The target is a DUF2188 domain-containing protein from Bradyrhizobium, possibly just one domain of it. The site is a patch of beta strands and neighbouring loops, approached here by an antibody Fv. No experiment backs any of this: the structures and the binding outcomes are all computed predictions.

Target sequence: MARIQHIVTLHNDEWTVVVNGKHSAPYATQKEAIRAAVDAAHADGKAGHDAQVLVQRENHQFRMEWTYGHDPYPPAG

Starting Fv: VH: EVQLVESGGGLVQPGGSLRLSCAASGFTSDNGGTHWVRQAPGKGLEWVASIYLILQGTYYADSVKGRFTISADTSKNTAYLQMNSLRAEDTAVYYCARDGENGMDYWGQGTLVTVSS VL: DIQMTQSPSSLSASVGDRVTITCRASQRNIGGNSVAWYQQKPGKAPKLLIYSASNLQSGVPSRFSGSRSGTDFTLTISSLQPEDFATYYCQQALELSRLTFGQGTKVEIK

Predicted structure:
């Protein structure tokens, strides 16, 4: 079991998801990157990992967006 | 009382190496990045490298890729810039800067690197 | 890569003048307002003045303001004071992988 953070960042003018220092292929929008990060974090959580999604804010800051076992999947409906 | 103190600057020949240190104290959070920014005599600010511990990511300006390496030792609250294959164009004051809540709020006073025969 | 083109490179002004400095981003889609402005005096490290294009950093006098119009970012000093003679830099900080500075604007006393 390990903590796995999926971090949505802007990289080369494109939204990507960073896991363990590696950038994903780009997404057209932040919303799409967030959904991809949540899907992947959910799979990691199901596999027994402590999985989280964080999102870049302005000024090099990050916010917690989604945590496995705390937030609903798929987002509440 | 947040402080950043750079050290390790000096005179070095072309092709040589130096390691700069940036010791930080008084910080309560590690969410932002640590950055090296240089300023050649009479010139403007040039971003050199960044390390973001939260991302486990390092990033470099094109002018230094392959020659410089940024790293950190969290147990010492210190970032490093390893500079190899130094050239005259690398002569500058090197500032360490660190993100605060709003941007690069914290800066050291700089350390001078002179690359000359 | 986002380039920041700053103008003018230098200017002379009198105490009390309104001073405007412009920074243009090379890309239309830089996203957000992640442009900062820094003041640097000779022999000193830069100091953050404005973040997110228009927000005043704590402790910075209200005569400083920032604005955005498209890819143009503007720093304004409404009434220049003796302590404002310095070099000013804009910075693009939207991309974590590259922090691009403008070339600077030196503000000198006339």
């Amino acid at each position: 079991m390990a903590r796995i953070q999926h971090i949505v960042t802007l990289h080369n003018d494109e939204w990507t998801v960073v896991v363990n220092g590696k950038h994903s292929a780009p997404y057209a929008t932040q919303k799409e990157a967030i959904r991809a990060a949540v899907d992947a974090a959910h799979a990691d959580g199901k596999a027994g990992h402590d999985a989280q999604v964080l999102v870049q804010r302005e000024n090099h800051q990050f916010r917690m967006e989604w945590t496995y076992g705390h937030d609903p999947y798929p987002p509440a409906g | 009382e947040v402080q950043l103190v750079e050290s390790g600057g000096g005179l070095v020949q072309p092709g040589g190496s130096l390691r700069l240190s940036c010791a930080a104290s008084g910080f309560t959070s590690d969410n932002g990045g640590t950055h090296w920014v240089r300023q050649a005599p009479g010139k403007g600010l040039e971003w050199v490298a960044s390390i973001y511990l939260i991302l486990q990511g390092t990033y470099y300006a094109d002018s230094v890729k392959g020659r410089f390496t940024i790293s950190a030792d969290t147990s010492k609250n210190t970032a490093y810039l390893q500079m190899n294959s130094l050239r005259a164009e690398d002569t500058a004051v090197y500032y360490c800067a660190r993100d605060g809540e709003n941007g690069m709020d914290y800066w050291g006073q700089g350390t001078l690197v002179t690359v000359s025969s | 890569d986002i380039q920041m083109t700053q103008s003018p490179s230098s200017l002379s002004a009198s105490v009390g003048d309104r001073v405007t400095i412009t920074c243009r981003a090379s890309q239309r889609n830089i996203g957000g307002n992640s442009v900062a402005w820094y003041q640097q005096k000779p022999g000193k490290a830069p100091k953050l003045l404005i973040y997110s294009a228009s927000n005043l950093q704590s402790g910075v006098p209200s005569r400083f303001s920032g604005s955005r119009s498209g890819t143009d970012f503007t720093l304004t000093i409404s009434s220049l004071q003796p302590e404002d003679f310095a070099t000013y830099y804009c910075q693009q900080a939207l991309e974590l992988s590259r922090l691009t500075f403008g070339q600077g604007t030196k503000v000198e006393i006339k």

Binder residues are marked HC (heavy chain) or LC (light chain) and numbered sequentially along each chain, without an antibody numbering scheme. Each candidate is made from and compared with the template, meaning the best design so far.

The first substitution is HC L55I in CDR-H2. The leucine rests against target I7, V18 and F62, and its backbone hydrogen-bonds to that of target G21. The variant's predicted affinity seems about the same as the template's, so the template stays. Isoleucine keeps I7 and F62 but loses V18 and the G21 bond. Elsewhere, hydrogen bonds to target N20 and H23 give way to backbone bonds with target Q5 and F62, so the gains and losses may simply cancel.

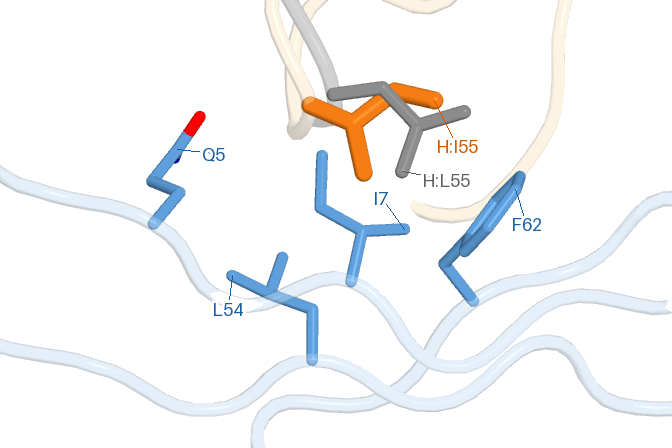
HC L55I near target Q5, I7, L54 and F62, with the old side chain gray, the new one orange and target residues blue. Only one of the repeated predictions is pictured each time, with dashes for its possible hydrogen bonds; the discussion ignores those that don't recur across predictions.

HC G100R replaces a CDR-H3 glycine whose backbone hydrogen-bonds to target Q61. This makes the Fv bind worse in the model, and it is dropped. Arginine keeps the backbone bond but finds no partner for its side chain, while HC N102 loses its bond to target N59 and HC Q56 its bond to target N20. A bulky residue in place of a flexible glycine may unsettle the loop.

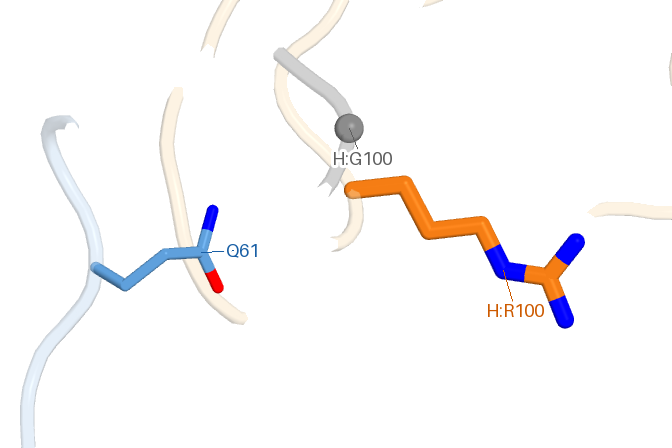
HC G100R beside target Q61.

Next come HC Y52N and HC E101Y together. The CDR-H2 tyrosine leans on target H60, while the CDR-H3 glutamate only grazes target N59 and Q61. Binding after these substitutions is tentatively predicted to be reduced, and neither is kept. The Fv docks differently, with HC N52 making no lasting contact and HC Y101 lying against target N20. Losing the ring against H60 is a plausible cause, though the two changes cannot be separated.

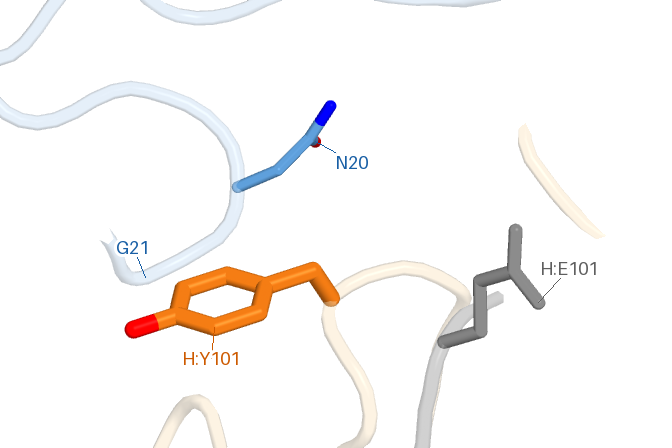
HC E101Y with target N20 and G21.

Another candidate pairs HC D99Q in CDR-H3 with LC L94W in CDR-L3. The aspartate touches and hydrogen-bonds to target H60, and the leucine contacts target L10 while its backbone bonds to target Q56. Carrying both, the Fv is expected to bind much like the template, which remains in place. Glutamine still touches H60 but now bonds to the backbone of target N59, and tryptophan preserves the leucine's contacts. The larger side chains appear to fit without adding much.

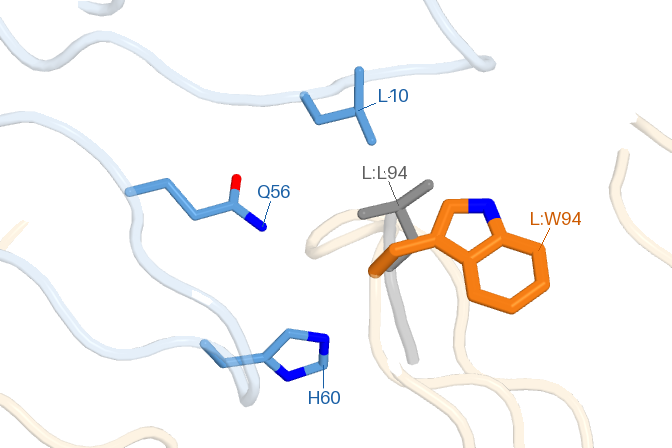
LC L94W with target L10, Q56 and H60.

Now take HC N31M with HC Y52F. The asparagine, in CDR-H1, only brushes target H60, Q61 and F62, and the tyrosine sits against H60. The computation predicts stronger binding, and this becomes the template. Methionine reaches target L54 and forms a backbone-to-backbone bond with F62, while phenylalanine contacts both H60 and F62. HC D99 also engages Q61, although bonds to target G21 and H23 disappear. Better nonpolar coverage of L54 and F62 probably helps, but the credit belongs to the pair.

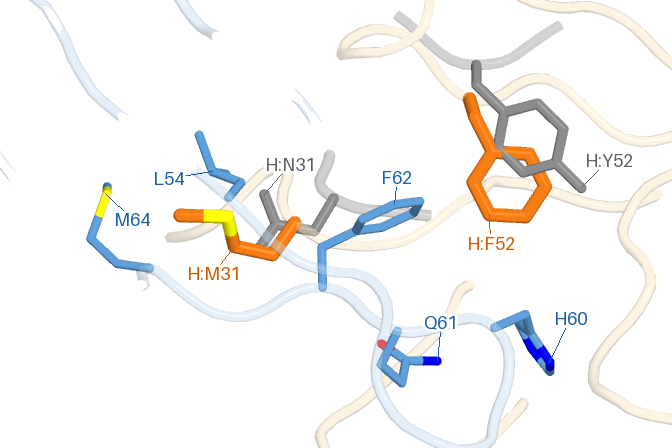
HC N31M and HC Y52F among target L54, H60, Q61, F62 and M64.

HC L55N is then combined with LC S52D. In this template the leucine nestles among target I7, T9, V18 and F62, and the CDR-L2 serine hydrogen-bonds to the backbone of target E58. The predicted result is likely far looser binding, so both are discarded. No reliable pose emerges, which leaves only chemistry to reason from. Asparagine brings a polar amide to a largely greasy patch, and aspartate brings negative charge close to a glutamate. Either could be costly.

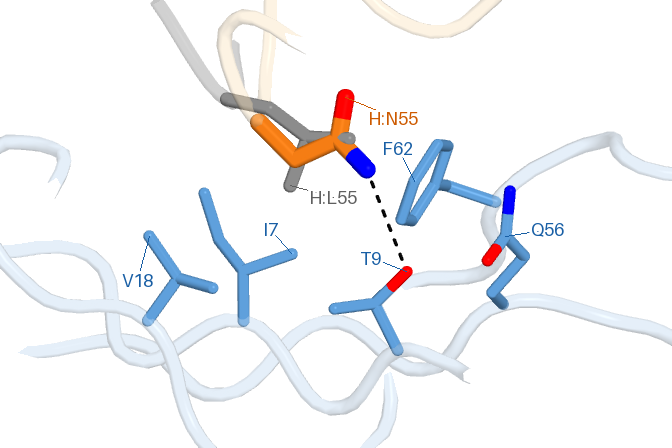
HC L55N with target I7, T9, V18, Q56 and F62.

LC L94Y changes the leucine that now touches target L10 and E58 and bonds through its backbone to target Q56. Predicted affinity appears lower than the template's, and leucine stays. Tyrosine retains L10 and Q56 but loses E58, which may account for the drop. Size alone is a poor explanation, since tryptophan was tolerated here, albeit on an earlier template and alongside another substitution.

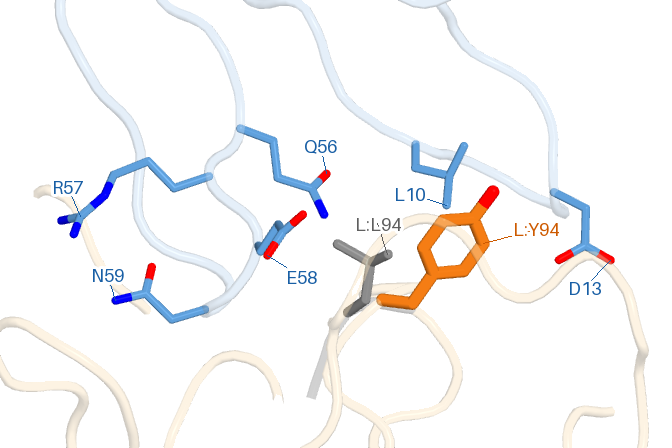
LC L94Y with target L10, D13, Q56, R57, E58 and N59.

In CDR-L1, LC G31K and LC G32K replace glycines that have no consistent contact with the target. They make the Fv bind better in the model, and both are carried forward. LC K32 lies against target L10 and D13, LC K31 stays out of contact, and HC M31 loses its backbone bond to target F62. Lysine plausibly suits this spot because its hydrocarbon stem can cover a leucine while its positive tip sits near an aspartate. The lysines arrive together, however, so either may contribute.

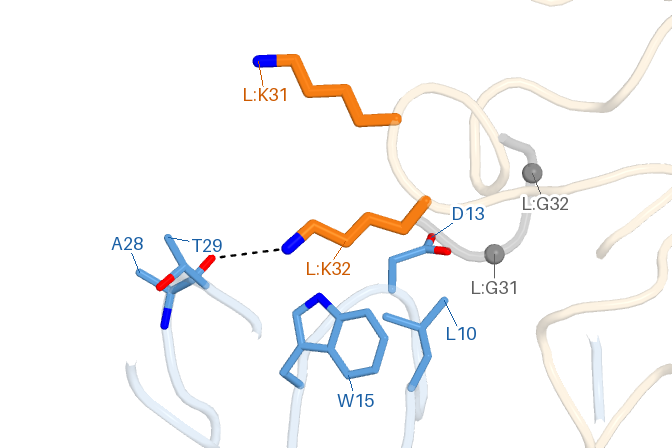
LC G31K and LC G32K with target L10, D13, W15, A28 and T29.

The next pair is HC G103H and LC E95Y. The CDR-H3 glycine makes a backbone bond to target Q61. The CDR-L3 glutamate touches target H11 and bonds to the backbone of target N12, close to the like charge of target D13. Predicted binding after these changes is greatly reduced, and the template stands. The model cannot place the Fv with confidence. Histidine may crowd a spot that needs glycine, or tyrosine may disrupt the glutamate's hydrogen bonding, and removing the charge repulsion does not rescue the pair.

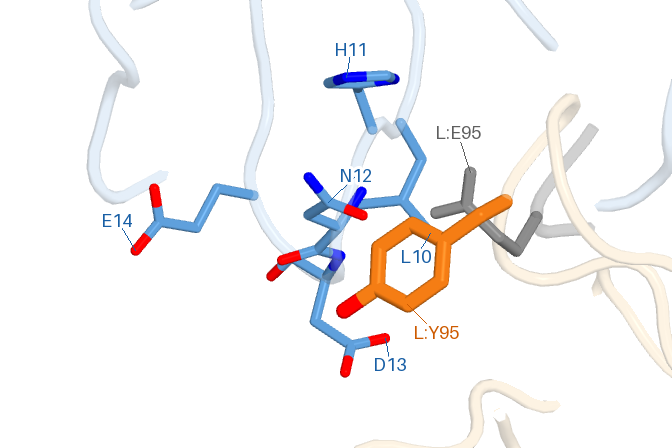
LC E95Y with target L10, H11, N12, D13 and E14.

HC Q56Y and HC N102H alter CDR-H2 and CDR-H3. The glutamine rests on target G21, while the asparagine hydrogen-bonds to target R57 and, through its backbone, to target N59. With both, the Fv is predicted to be a weaker binder, so they are set aside. Tyrosine adds contact with target N20, and elsewhere HC M104 meets target H60 and LC R98 forms a salt bridge with target D13. Histidine keeps the N59 bond but loses R57, a loss that may outweigh those gains.

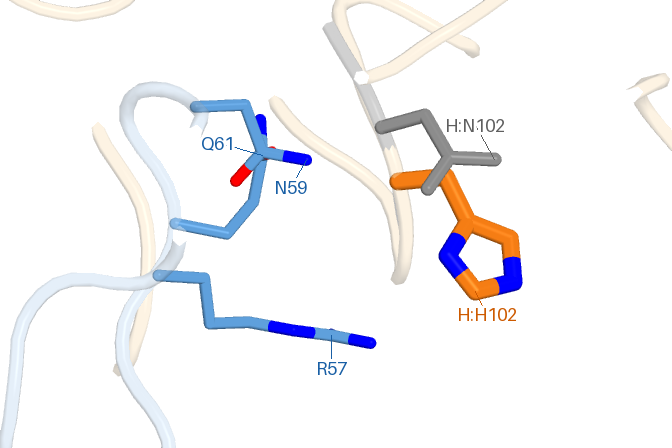
HC N102H with target R57, N59 and Q61.

HC Y59D replaces a CDR-H2 tyrosine that has no stable target contact in the current template. The calculation predicts much weaker binding, and tyrosine is retained. Aspartate makes no stable contact either, so direct contacts do not explain the result. Farther away, HC D99 loses its bond to target Q61, LC K32 leaves target D13 and LC S52 releases target E58, while a few other contacts form. The tyrosine may help support the binding surface indirectly.

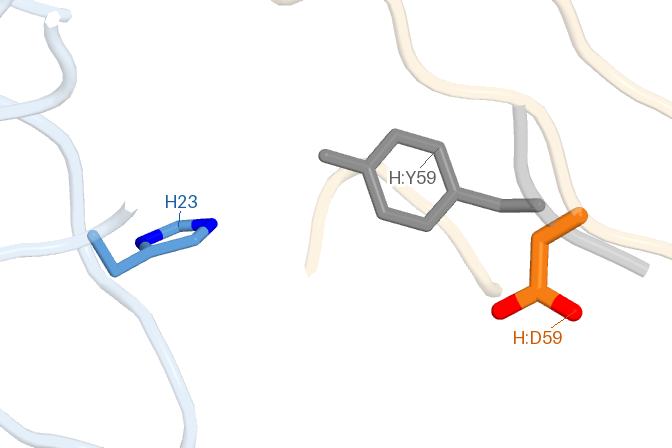
HC Y59D with target H23.

HC M31I comes with LC K32G, which restores the original glycine. The methionine contacts target L54, and the lysine contacts target L10 and D13. Modelled binding is likely far looser than the template's, so neither is adopted. Isoleucine touches target F62 instead of L54, and glycine barely reaches target E58. LC K31 takes over L10 and D13, but LC S34 and LC S52 both lose their bonds to the E58 backbone. Perhaps the neighbouring lysine can fill in only by shifting the loop, though the isoleucine could also be responsible.

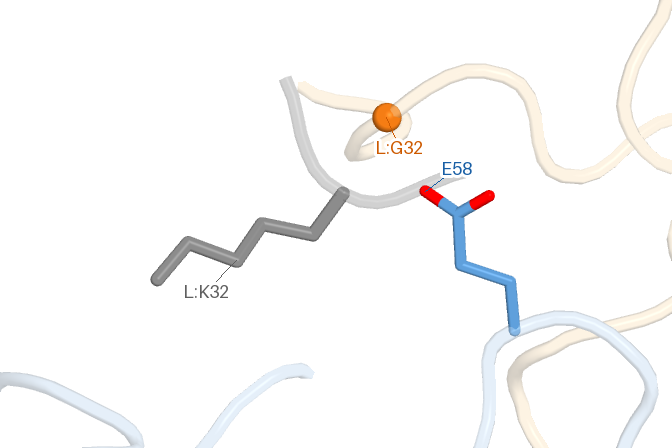
LC K32G with target E58.

HC Y59I and LC K32Y revisit the tyrosine with no stable contact and the lysine lying against target L10 and D13. Computed affinity appears much lower, and the template is unchanged. Isoleucine finds no steady partner. The new LC tyrosine keeps L10 and both touches and hydrogen-bonds to target W15, but gives up D13, and the LC S52 bond to target E58 goes again. Since replacing HC Y59 was very costly on its own with aspartate, the drop cannot be pinned on the lysine's removal.

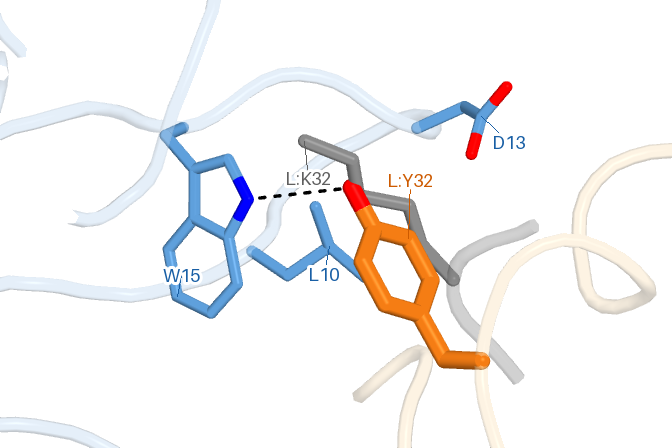
LC K32Y with target L10, D13 and W15.

LC E95D shortens by one methylene the glutamate that touches target H11 and bonds to the target N12 backbone near D13. It makes the Fv bind better in the prediction and joins the template. Aspartate contacts target L10 as well as H11, and bonds to the backbones of both N12 and D13. LC L96 gains a backbone bond with L10, LC Q27 bonds to D13, and HC Y59 meets H11. The like charge is still nearby, so the benefit probably comes from a snugger fit against this target loop.

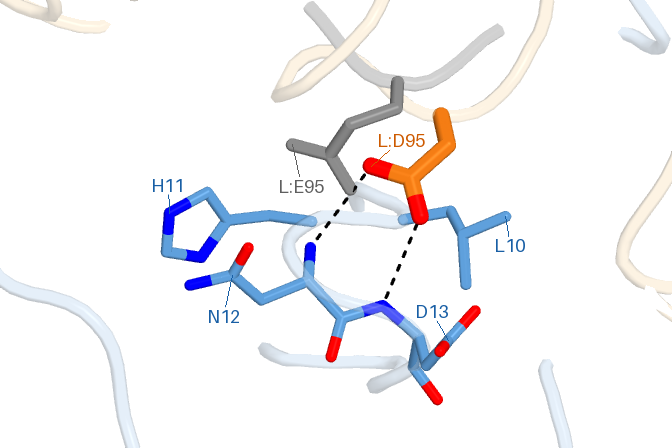
LC E95D with target L10, H11, N12 and D13.

HC L55V is paired with LC S34R. The leucine contacts target I7, T9, V18 and F62, and the CDR-L1 serine bonds to the target E58 backbone. Binding is tentatively predicted to be reduced, and neither is kept. Arginine touches target L10 and E58 and bonds to the R57 and E58 backbones. Valine keeps I7 and F62 and picks up target L54 but loses T9 and V18, while HC M31 comes off L54. Thinner nonpolar packing may be the cost, although isoleucine also lost V18 without a penalty, so the arginine may share the blame.

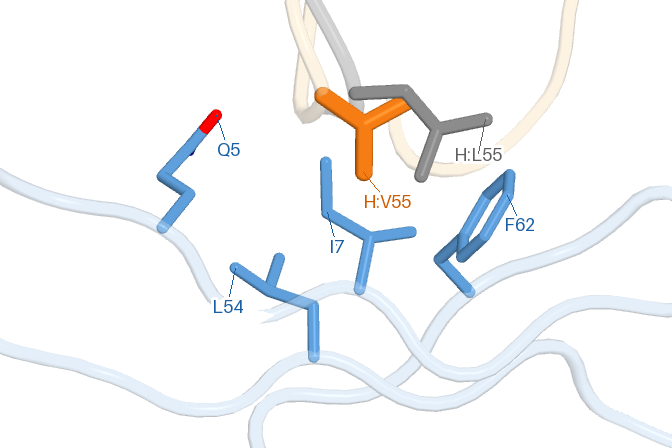
HC L55V with target Q5, I7, L54 and F62.

The best design overall carries HC N31M, HC Y52F, LC G31K, LC G32K and LC E95D. It is predicted to bind far better than the starting Fv, with a confidently modelled interface.

Final Fv: VH: EVQLVESGGGLVQPGGSLRLSCAASGFTSDMGGTHWVRQAPGKGLEWVASIFLILQGTYYADSVKGRFTISADTSKNTAYLQMNSLRAEDTAVYYCARDGENGMDYWGQGTLVTVSS VL: DIQMTQSPSSLSASVGDRVTITCRASQRNIKKNSVAWYQQKPGKAPKLLIYSASNLQSGVPSRFSGSRSGTDFTLTISSLQPEDFATYYCQQALDLSRLTFGQGTKVEIK

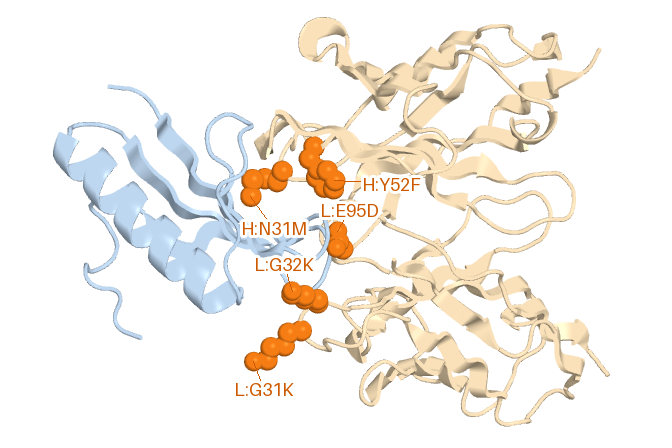
The whole final complex, with the target pale blue, the binder pale orange and the side chains that differ from the start as orange spheres.

For this target, the predictions favor nonpolar side chains over its I7, V18, L54 and F62: methionine at HC 31, phenylalanine at HC 52 and leucine at HC 55, where isoleucine was also tolerated. Around target R57 through Q61, they favor compact hydrogen-bonding residues such as HC D99, HC N102, LC S34 and LC S52, with glycines kept at HC 100 and 103. Along target L10 through D13, they favor leucine at LC 94, a short aspartate at LC 95 and the CDR-L1 lysine pair, with LC K32 making the contact.

The predictions argue against arginine at HC 100, tyrosine at LC 94 and replacing HC Y59, even when it seems to touch nothing. Asparagine at HC 52 or 55, an acid near target E58, and rings at HC 102, HC 103 or LC 95 also look risky, though each was tested only as part of a pair.